User: The target is a RusA family crossover junction endodeoxyribonuclease from Actinomycetes.

Target sequence: MKFTVIGLPVSQGSKRHVGRGIMVESSKNLRPWRDSVTAEARIARDGQMDGALLVACDFYLPRPKGHYGTGRNQGVLKPTAPRHPAKKPDIDKLARAILDALSAAGVYGDDAQVVRLEATKHYVTEHEADPLDVPGVIVTVSQTRSTR

Starting nanobody, numbered sequentially: QVQLVESGGGLVQAGGSLRLSCAASGRTFIIKTMGWFRQAPGKEREIVGAILIWEGITYYADSVRGRVTISRDYAQNTVYLQMNSLKPEDTAVYYCAALTRYGNLRNTPEENYAYWGQGTQVTVSS

Predicted complex (target, then binder):
């Protein structure tokens, strides 16, 4: 199965103190993001998948302000802007949110079924030929052919 | 298809403040830039400012710099134009417009904006 979720990807697992010994998720946007992933996964699923699974996630992130020019070039990508998002959010935490959403959608019974996880972070590009030109994630879930 | 609807216009005294809203509906995920424009009676329509929706980078025209702020409520698909220290010269119909491609916020011609709202009147009395 394969589906796309549009929105700002949010990482799982960060916590913060709010006082009085209480811990909460550090991103207030995590729940809406996971709900969106779960909803799209429910639309895309064709029954629950059994056996060993491969999950591939391709994340598309917005560029930080420093990648863009100023003044006459406000909003124009600098020629020297880094190609890869070698900064937060951490890719393992991004992938964790996807795996939890897939479980909540009933795509699989247990994320222990995932024997291969492929996750990549990209910056959103200005090129219309790219797979996704707005923030989001492309998720692929497939069965391995380990029985043959 | 994207639909844009402006609100929050009205009559305000010089020196006052007003917040305009632009609500987007339909295929809102294709929007990369939101621009605010205005047209005073007998004048050409001019840009007030713009924002890269996902990046949060803003541009303001010199005529309004320091007096306006563009912000976004991502959850509501709404962009705001906060205007302070209003002058009679700010009297105009204000439009929001959406650009579906990245571009230079300062120099993108208005004809490149694919979707337009119907406008909201702002009147600043002396």
């Amino acid at each position: 199965m394969k589906f796309t979720v549009i929105g700002l990807p949010v990482s799982q697992g960060s916590k913060r103190h709010v006082g009085r010994g209480i811990m909460v998720e550090s991103s207030k946007n995590l729940r809406p993001w996971r709900d969106s992933v779960t909803a799209e996964a429910r639309i895309a699923r064709d029954g629950q998948m059994d056996g060993a699974l491969l999950v591939a996630c391709d994340f598309y992130l917005p560029r930080p302000k420093g990648h863009y020019g100023t003044g006459r070039n406000q909003g124009v990508l600098k020629p020297t802007a880094p190609r890869h998002p070698a900064k937060k959010p951490d890719i393992d935490k991004l992938a964790r949110a996807i795996l939890d959403a897939l479980s909540a959608a009933g795509v699989y019974g247990d994320d222990a079924q995932v024997v291969r996880l492929e996750a990549t972070k990209h910056y959103v590009t200005e090129h219309e030929a790219d797979p996704l030109d707005v923030p989001g994630v492309i998720v692929t879930v497939s069965q391995t052919r380990s029985t043959r | 298809q994207v639909q844009l609807v402006e609100s929050g216009g009205g009559l305000v005294q010089a020196g006052g403040s007003l917040r305009l809203s632009c609500a987007a509906s339909g295929r809102t995920f294709i929007i990369k830039t939101m621009g605010w424009f205005r047209q005073a009676p007998g004048k050409e329509r001019e840009i007030v400012g713009a924002i890269l929706i996902w990046e949060g980078i803003t541009y303001y025209a010199d005529s309004v710099r320091g007096r306006v702020t563009i912000s976004r409520d991502y959850a509501q698909n709404t962009v705001y134009l906060q205007m302070n220290s209003l002058k009679p010269e700010d009297t105009a119909v204000y439009y929001c417009a959406a650009l579906t491609r990245y571009g230079n916020l300062r120099n993108t011609p208005e004809e490149n904006y694919a979707y337009w709202g119907q406008g909201t009147q702002v009147t600043v009395s002396s």

Reply: Every structure and outcome here is a computed prediction, not a laboratory measurement.

User: The first step mutates the nanobody's CDR3: Tyr102→Phe/Leu105→Phe. Tyr102 rests against target Glu126, while Leu105 lies on target Gln74 and Gly75, with a backbone hydrogen bond to Gln74. How should binding compare with the starting baseline?

Reply: It is likely much impaired. No reliable binding pose emerges. The lost hydroxyl or the bulkier ring at 105 could be responsible.

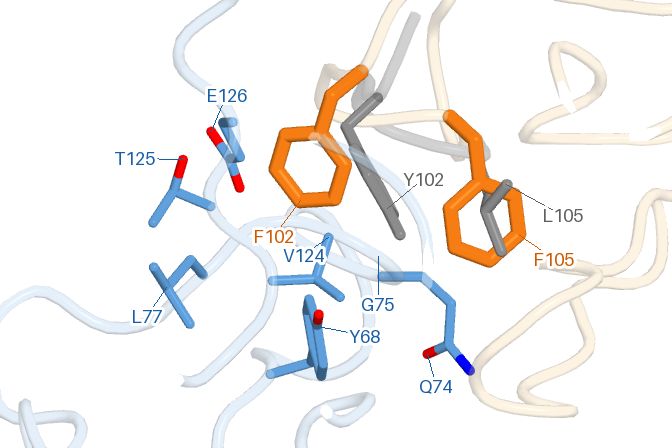
Tyr102→Phe/Leu105→Phe overlaid on the baseline pose near Gln74, Gly75 and Glu126, with old side chains gray, new ones orange and target residues blue. These views use one predicted model apiece and draw its polar contacts as dashes; some don't hold up in repeat predictions, and the text doesn't count them.

User: Would I regret ordering Tyr102→Arg/Arg106→Phe? Tyr102 contacts target Glu126, and Arg106 grazes target Gly71, Arg72 and Gln74.

Reply: Probably, as predicted binding gets far worse. The complex becomes uncertain. Arginine might complement Glu126, but any such benefit is not enough in this pair.

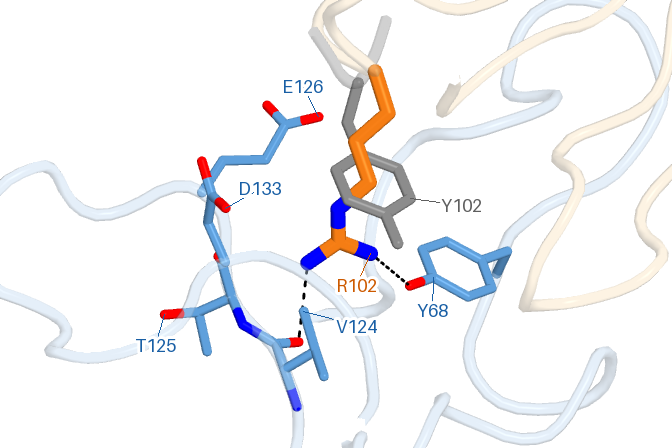
Tyr102→Arg with target Tyr68, Val124 and Glu126.

User: Gly56 in CDR2 has no steady target contact, and Asn107 in CDR3 brushes target Arg72. Is Gly56→Asp/Asn107→Leu a gain, loss or wash?

Reply: A predicted loss. No dependable pose is found, and such sparse original contacts do not explain why.

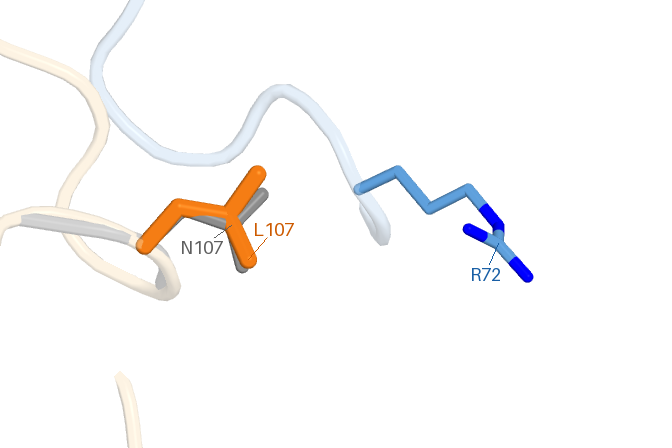
Asn107→Leu overlaid on the baseline pose beside target Arg72.

User: Neither Gly56 nor CDR3's Asn112 consistently touches the target. What is expected of Gly56→Tyr/Asn112→Glu?

Reply: Improvement. Tyr56 just reaches target Lys65, while Glu112 makes no steady contact. That light touch hardly explains the gain, and the credit cannot be divided. Both mutations enter the baseline.

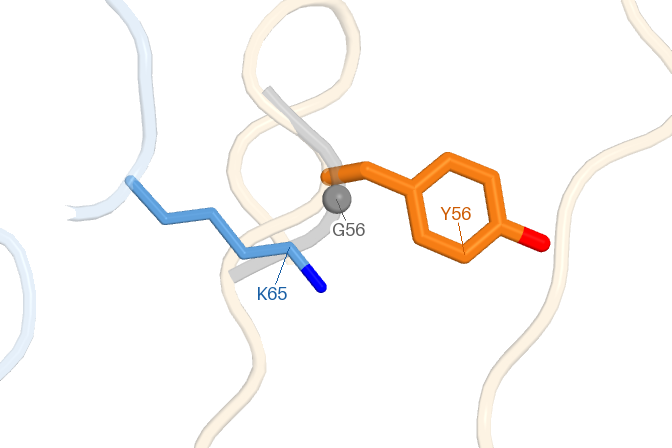
Gly56→Tyr beside target Lys65.

User: Would Leu105→Glu/Asn107→Asp make the binder better? Leu105 sits on target Gln74 and Gly75, and Asn107 skims target Arg72.

Reply: Probably not; the prediction is far worse, without a credible pose. Acids near Arg72 sound attractive, but charging position 105 may sacrifice hydrophobic packing and incur a cost for shedding water.

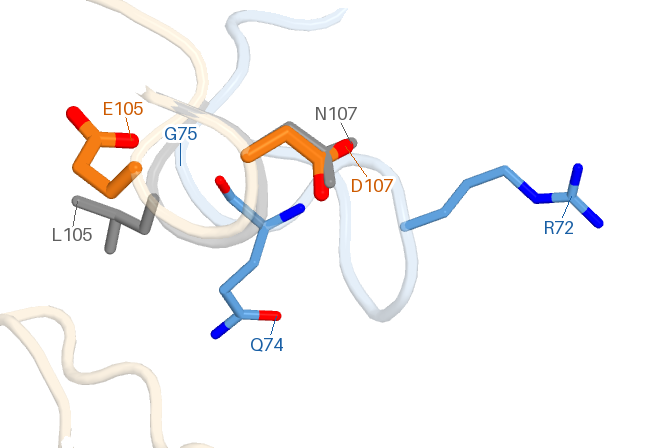
Leu105→Glu/Asn107→Asp overlaid on the baseline pose near target Arg72, Gln74 and Gly75.

User: How does Asn107→Lys, at that same marginal contact with target Arg72, affect the favourability of binding?

Reply: It is predicted to be about unaffected. Lys107 also only skims Arg72, perhaps staying solvated enough that the like charges matter little. The baseline keeps Asn107.

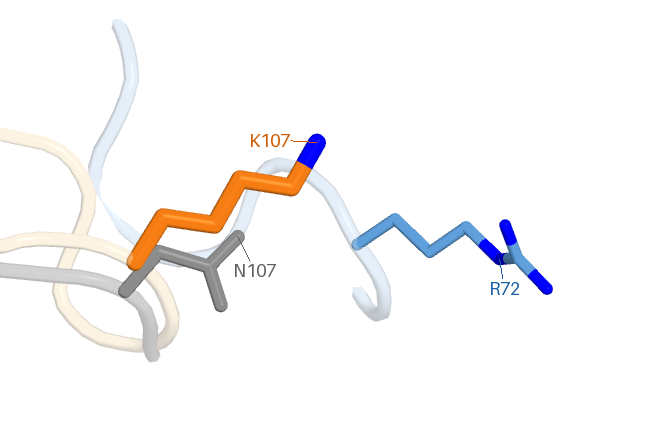
Asn107→Lys beside target Arg72.

User: In the current baseline, Tyr102 lightly touches target Tyr68 and Val124. What is the expected outcome of Tyr102→Lys?

Reply: Binding is likely much impaired. The nanobody has no convincing placement. Those faint contacts do not account for so large a drop, though the surrounding loop may depend on the ring in this background.

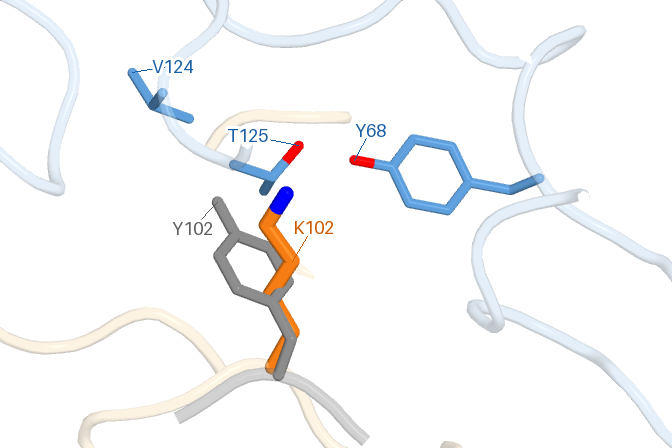
Tyr102→Lys overlaid on the baseline pose near target Tyr68, Val124 and Thr125.

User: Is Tyr102→Ser/Gly103→Gln an order I'd regret? Tyr102 grazes target Tyr68 and Val124, and Gly103 grazes target Gln74 and Gly75.

Reply: Probably; modelled binding falls sharply. No trustworthy pose remains. Serine gives up bulk, while replacing glycine may crowd the target or restrict the bend of CDR3.

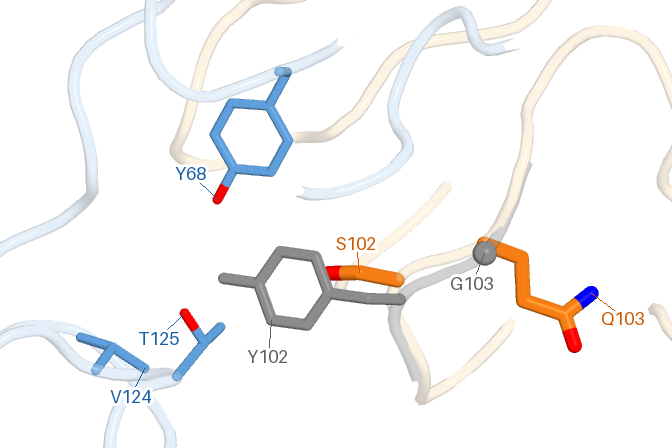
Tyr102→Ser/Gly103→Gln with target Tyr68, Val124 and Thr125.

User: Ile57 in CDR2 nestles against target Lys65, Tyr68 and Gln74. Quick check on Ile57→Val: gain, loss or wash?

Reply: A predicted gain. Val57 keeps the packing on Lys65 and Tyr68 but no longer packs against Gln74. Being one carbon smaller yet still branched and hydrophobic, it may let the loops settle together more comfortably. Val57 joins the baseline.

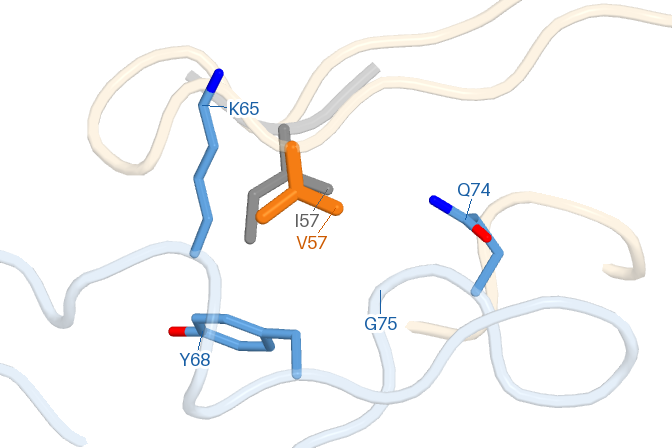
Ile57→Val among target Lys65, Tyr68, Gln74 and Gly75.

User: Tyr59 in CDR2 leans on target Gln74. Tyr102 now packs against target Glu126 and hydrogen-bonds to it through the backbone. What is the forecast for Tyr59→Leu/Tyr102→Asp?

Reply: Decline, and a steep one. The pose is unresolved. Asp102 could repel Glu126, and Leu59 may cover Gln74 less well than a flat ring.

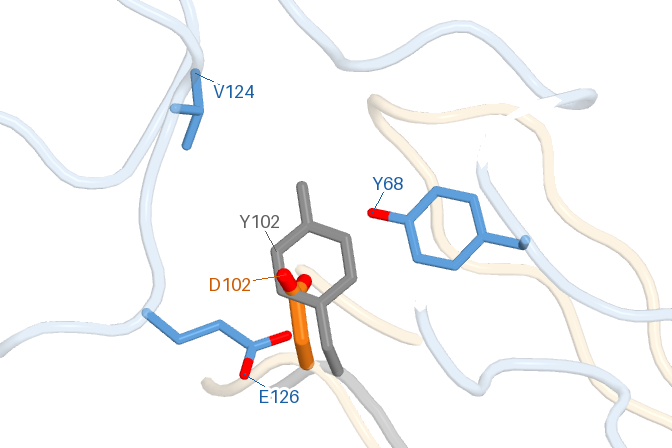
Tyr102→Asp with target Tyr68, Val124 and Glu126.

User: Arg101 in CDR3 makes only glancing contact with target Glu126. Would Arg101→Tyr improve the binder?

Reply: Probably not; predicted binding looks far worse. There is no reliable pose. Arg101 forms a salt bridge with target Glu128 in the starting design, so its charge may help attract this acidic stretch even without close contact.

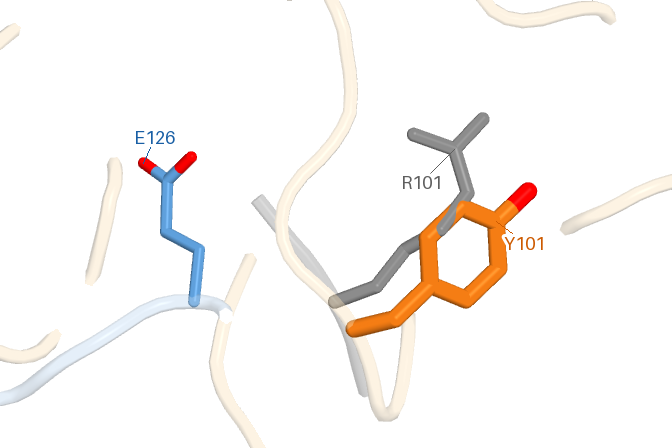
Arg101→Tyr beside target Glu126.

User: Phe29 in CDR1 rests on Ile6, in a target strand. What does Phe29→Tyr do to the favourability of binding?

Reply: It stays about the same in the prediction. Tyr29 rests on Ile6 too, suggesting that the ring does the work and the hydroxyl adds little. The baseline retains Phe29.

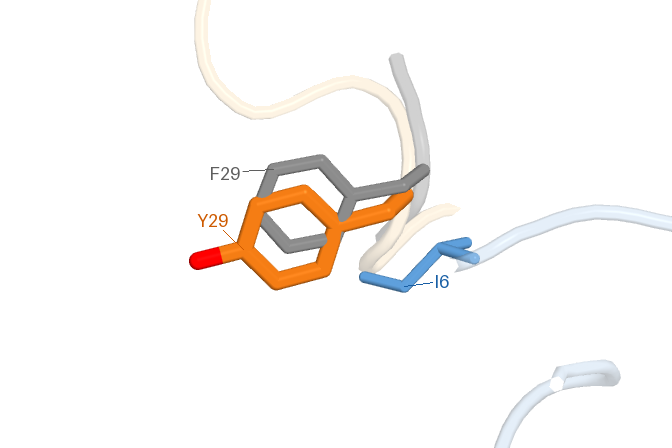
Phe29→Tyr beside target Ile6.

User: Lys32 in CDR1 packs and forms a salt bridge with target Asp133. Asn104 in CDR3 hydrogen-bonds to the backbone of target Arg72 and touches Val76. How should Lys32→Arg/Asn104→Leu compare with the baseline?

Reply: Binding is likely much weaker, with no settled pose. Arginine keeps the charge but changes its geometry, while leucine's side chain cannot hydrogen-bond. Either could matter.

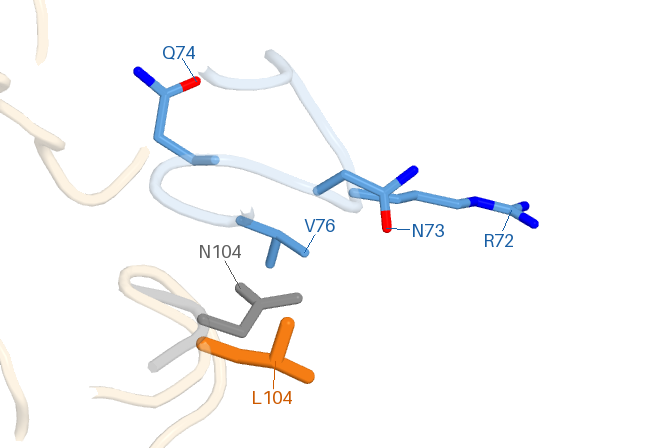
Asn104→Leu overlaid on the baseline pose near target Arg72, Asn73 and Val76.

User: Would I regret Gly103→Ser/Leu105→Tyr? Gly103 brushes target Gln74 and Gly75, where Leu105 packs and makes its backbone hydrogen bond.

Reply: Probably, since computed binding is far worse. The complex is poorly defined. Both residues grow, which may obstruct the close approach that backbone pairing requires.

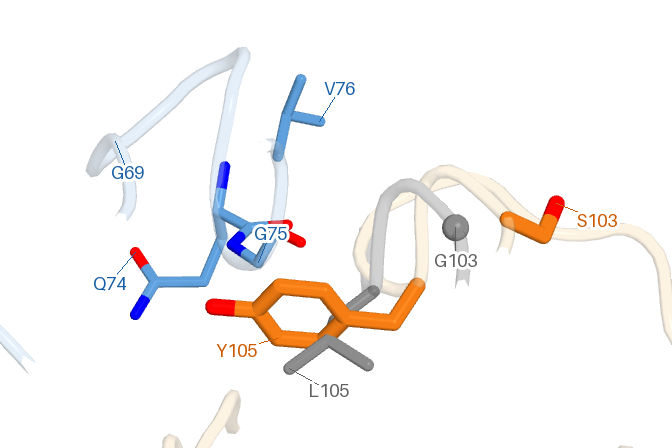
Gly103→Ser/Leu105→Tyr overlaid on the baseline pose near target Gln74, Gly75 and Val76.

User: Phe29 contacts target Ile6, and Lys32 pairs with target Asp133. Gain, loss or wash for Phe29→Tyr/Lys32→Met?

Reply: A large predicted loss, leaving no credible pose. Since Tyr29 alone is tolerated, suspicion falls on Met32, which is about as long as lysine but cannot form the salt bridge.

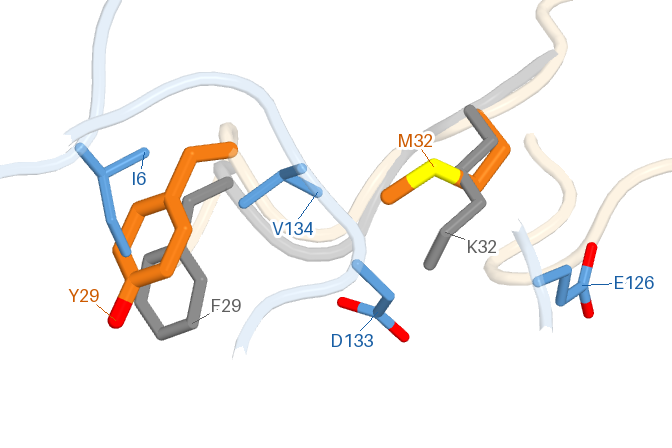
Phe29→Tyr/Lys32→Met overlaid on the baseline pose near target Ile6, Asp133 and Val134.

User: Asn104 hydrogen-bonds to the backbone of target Arg72, and Leu105 covers target Gln74 and Gly75. What verdict sums up the prediction for Asn104→Gln/Leu105→Asn?

Reply: Decline, by a wide margin. No firm pose appears. Glutamine may put its amide too far out, and asparagine resembles leucine in size without its hydrophobic surface.

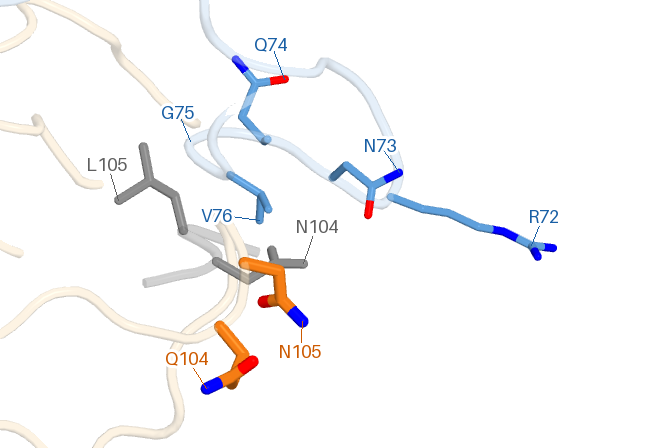
Asn104→Gln/Leu105→Asn overlaid on the baseline pose near target Arg72, Gln74 and Gly75.

User: Val57 sits against target Lys65 and Tyr68, while Arg101 grazes target Glu126. Would Val57→Glu/Arg101→Tyr make a better binder?

Reply: Probably not; the prediction looks worse. The nanobody adopts a different pose, with Glu57 salt-bridging to target Lys65 and Tyr101 packing and hydrogen-bonding with target Gln74. These contacts apparently do not repay the loss of the original arrangement. Tyr101 is also unfavourable alone, so Glu57 need not be at fault.

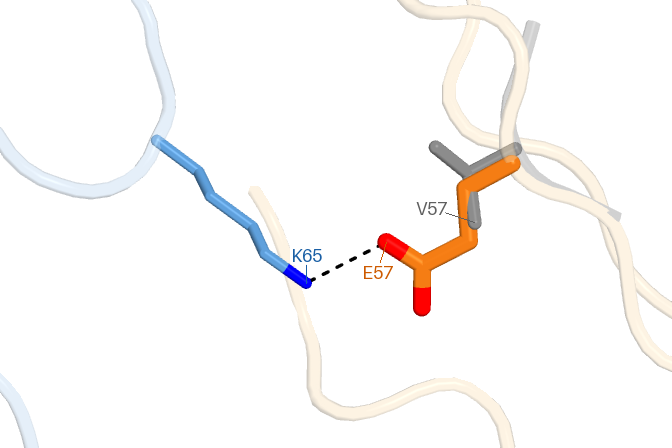
Val57→Glu beside target Lys65, with the baseline binder overlaid on the new pose.

User: Leu52 in CDR2 packs against target Tyr68, and Tyr102 has its packing and backbone hydrogen bond with target Glu126. How does Leu52→Met/Tyr102→Lys affect the favourability of binding?

Reply: It is predicted to go up. Met52 keeps Tyr68 and also reaches target Gly75, while Lys102 packs against Glu126 and forms a salt bridge with it. Yet Lys102 alone fares very badly in the earlier Ile57 background. Flexible Met52, Val57 or both may position the nanobody so that lysine can pair, but neither new mutation can be credited separately. Both enter the baseline.

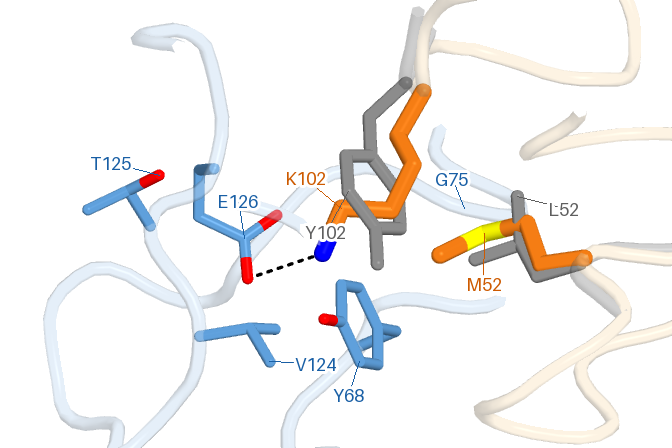
Leu52→Met/Tyr102→Lys with target Tyr68, Gly75 and Glu126.

User: Which design is best overall, and what does this target want?

Reply: The best carries Leu52→Met/Gly56→Tyr/Ile57→Val/Tyr102→Lys/Asn112→Glu. It is predicted to bind far better than the start, with a confidently modelled interface.

Final sequence: QVQLVESGGGLVQAGGSLRLSCAASGRTFIIKTMGWFRQAPGKEREIVGAIMIWEYVTYYADSVRGRVTISRDYAQNTVYLQMNSLKPEDTAVYYCAALTRKGNLRNTPEEEYAYWGQGTQVTVSS

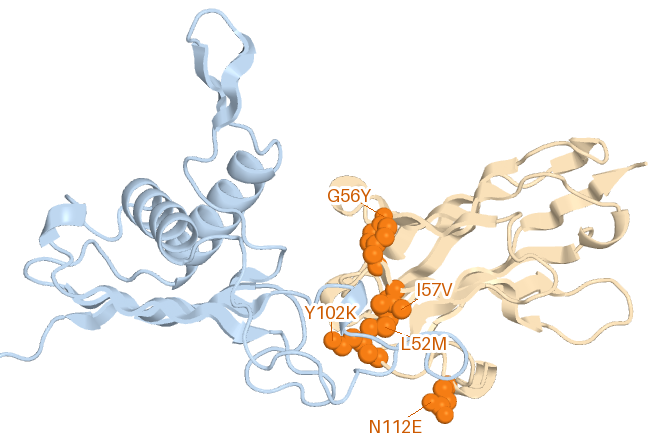
The final complex, with the target pale blue, the binder pale orange and side chains that differ from the start as orange spheres.

The predictions favor a close fit to the target loops from Arg63 to Val76. In CDR2, that means modest hydrophobic side chains, Met52 and Val57, against target Tyr68, with Glu55 packing on target Arg63 and Tyr68. Target Gln74 is held by Tyr59's ring and by backbone hydrogen bonds from the binder's Thr58 and Leu105. In CDR3, the favored pattern is glycine at 103, a short amide at 104 for the backbone of target Arg72, and leucine at 105, although these positions are only varied in paired mutations.

Facing the target's acidic residues, the predictions favor positive charge: Lys32 for Asp133, Arg101 retained, and Lys102 for Glu126, the last only alongside Met52 and Val57. Aromatic rings supply further packing, with Phe or Tyr at 29 on target Ile6 and Trp54 on target Pro135.

They argue against neutralizing Lys32 or Arg101, enlarging Gly103, putting aromatic or polar residues at 105, and replacing Tyr102 without the accompanying CDR2 mutations.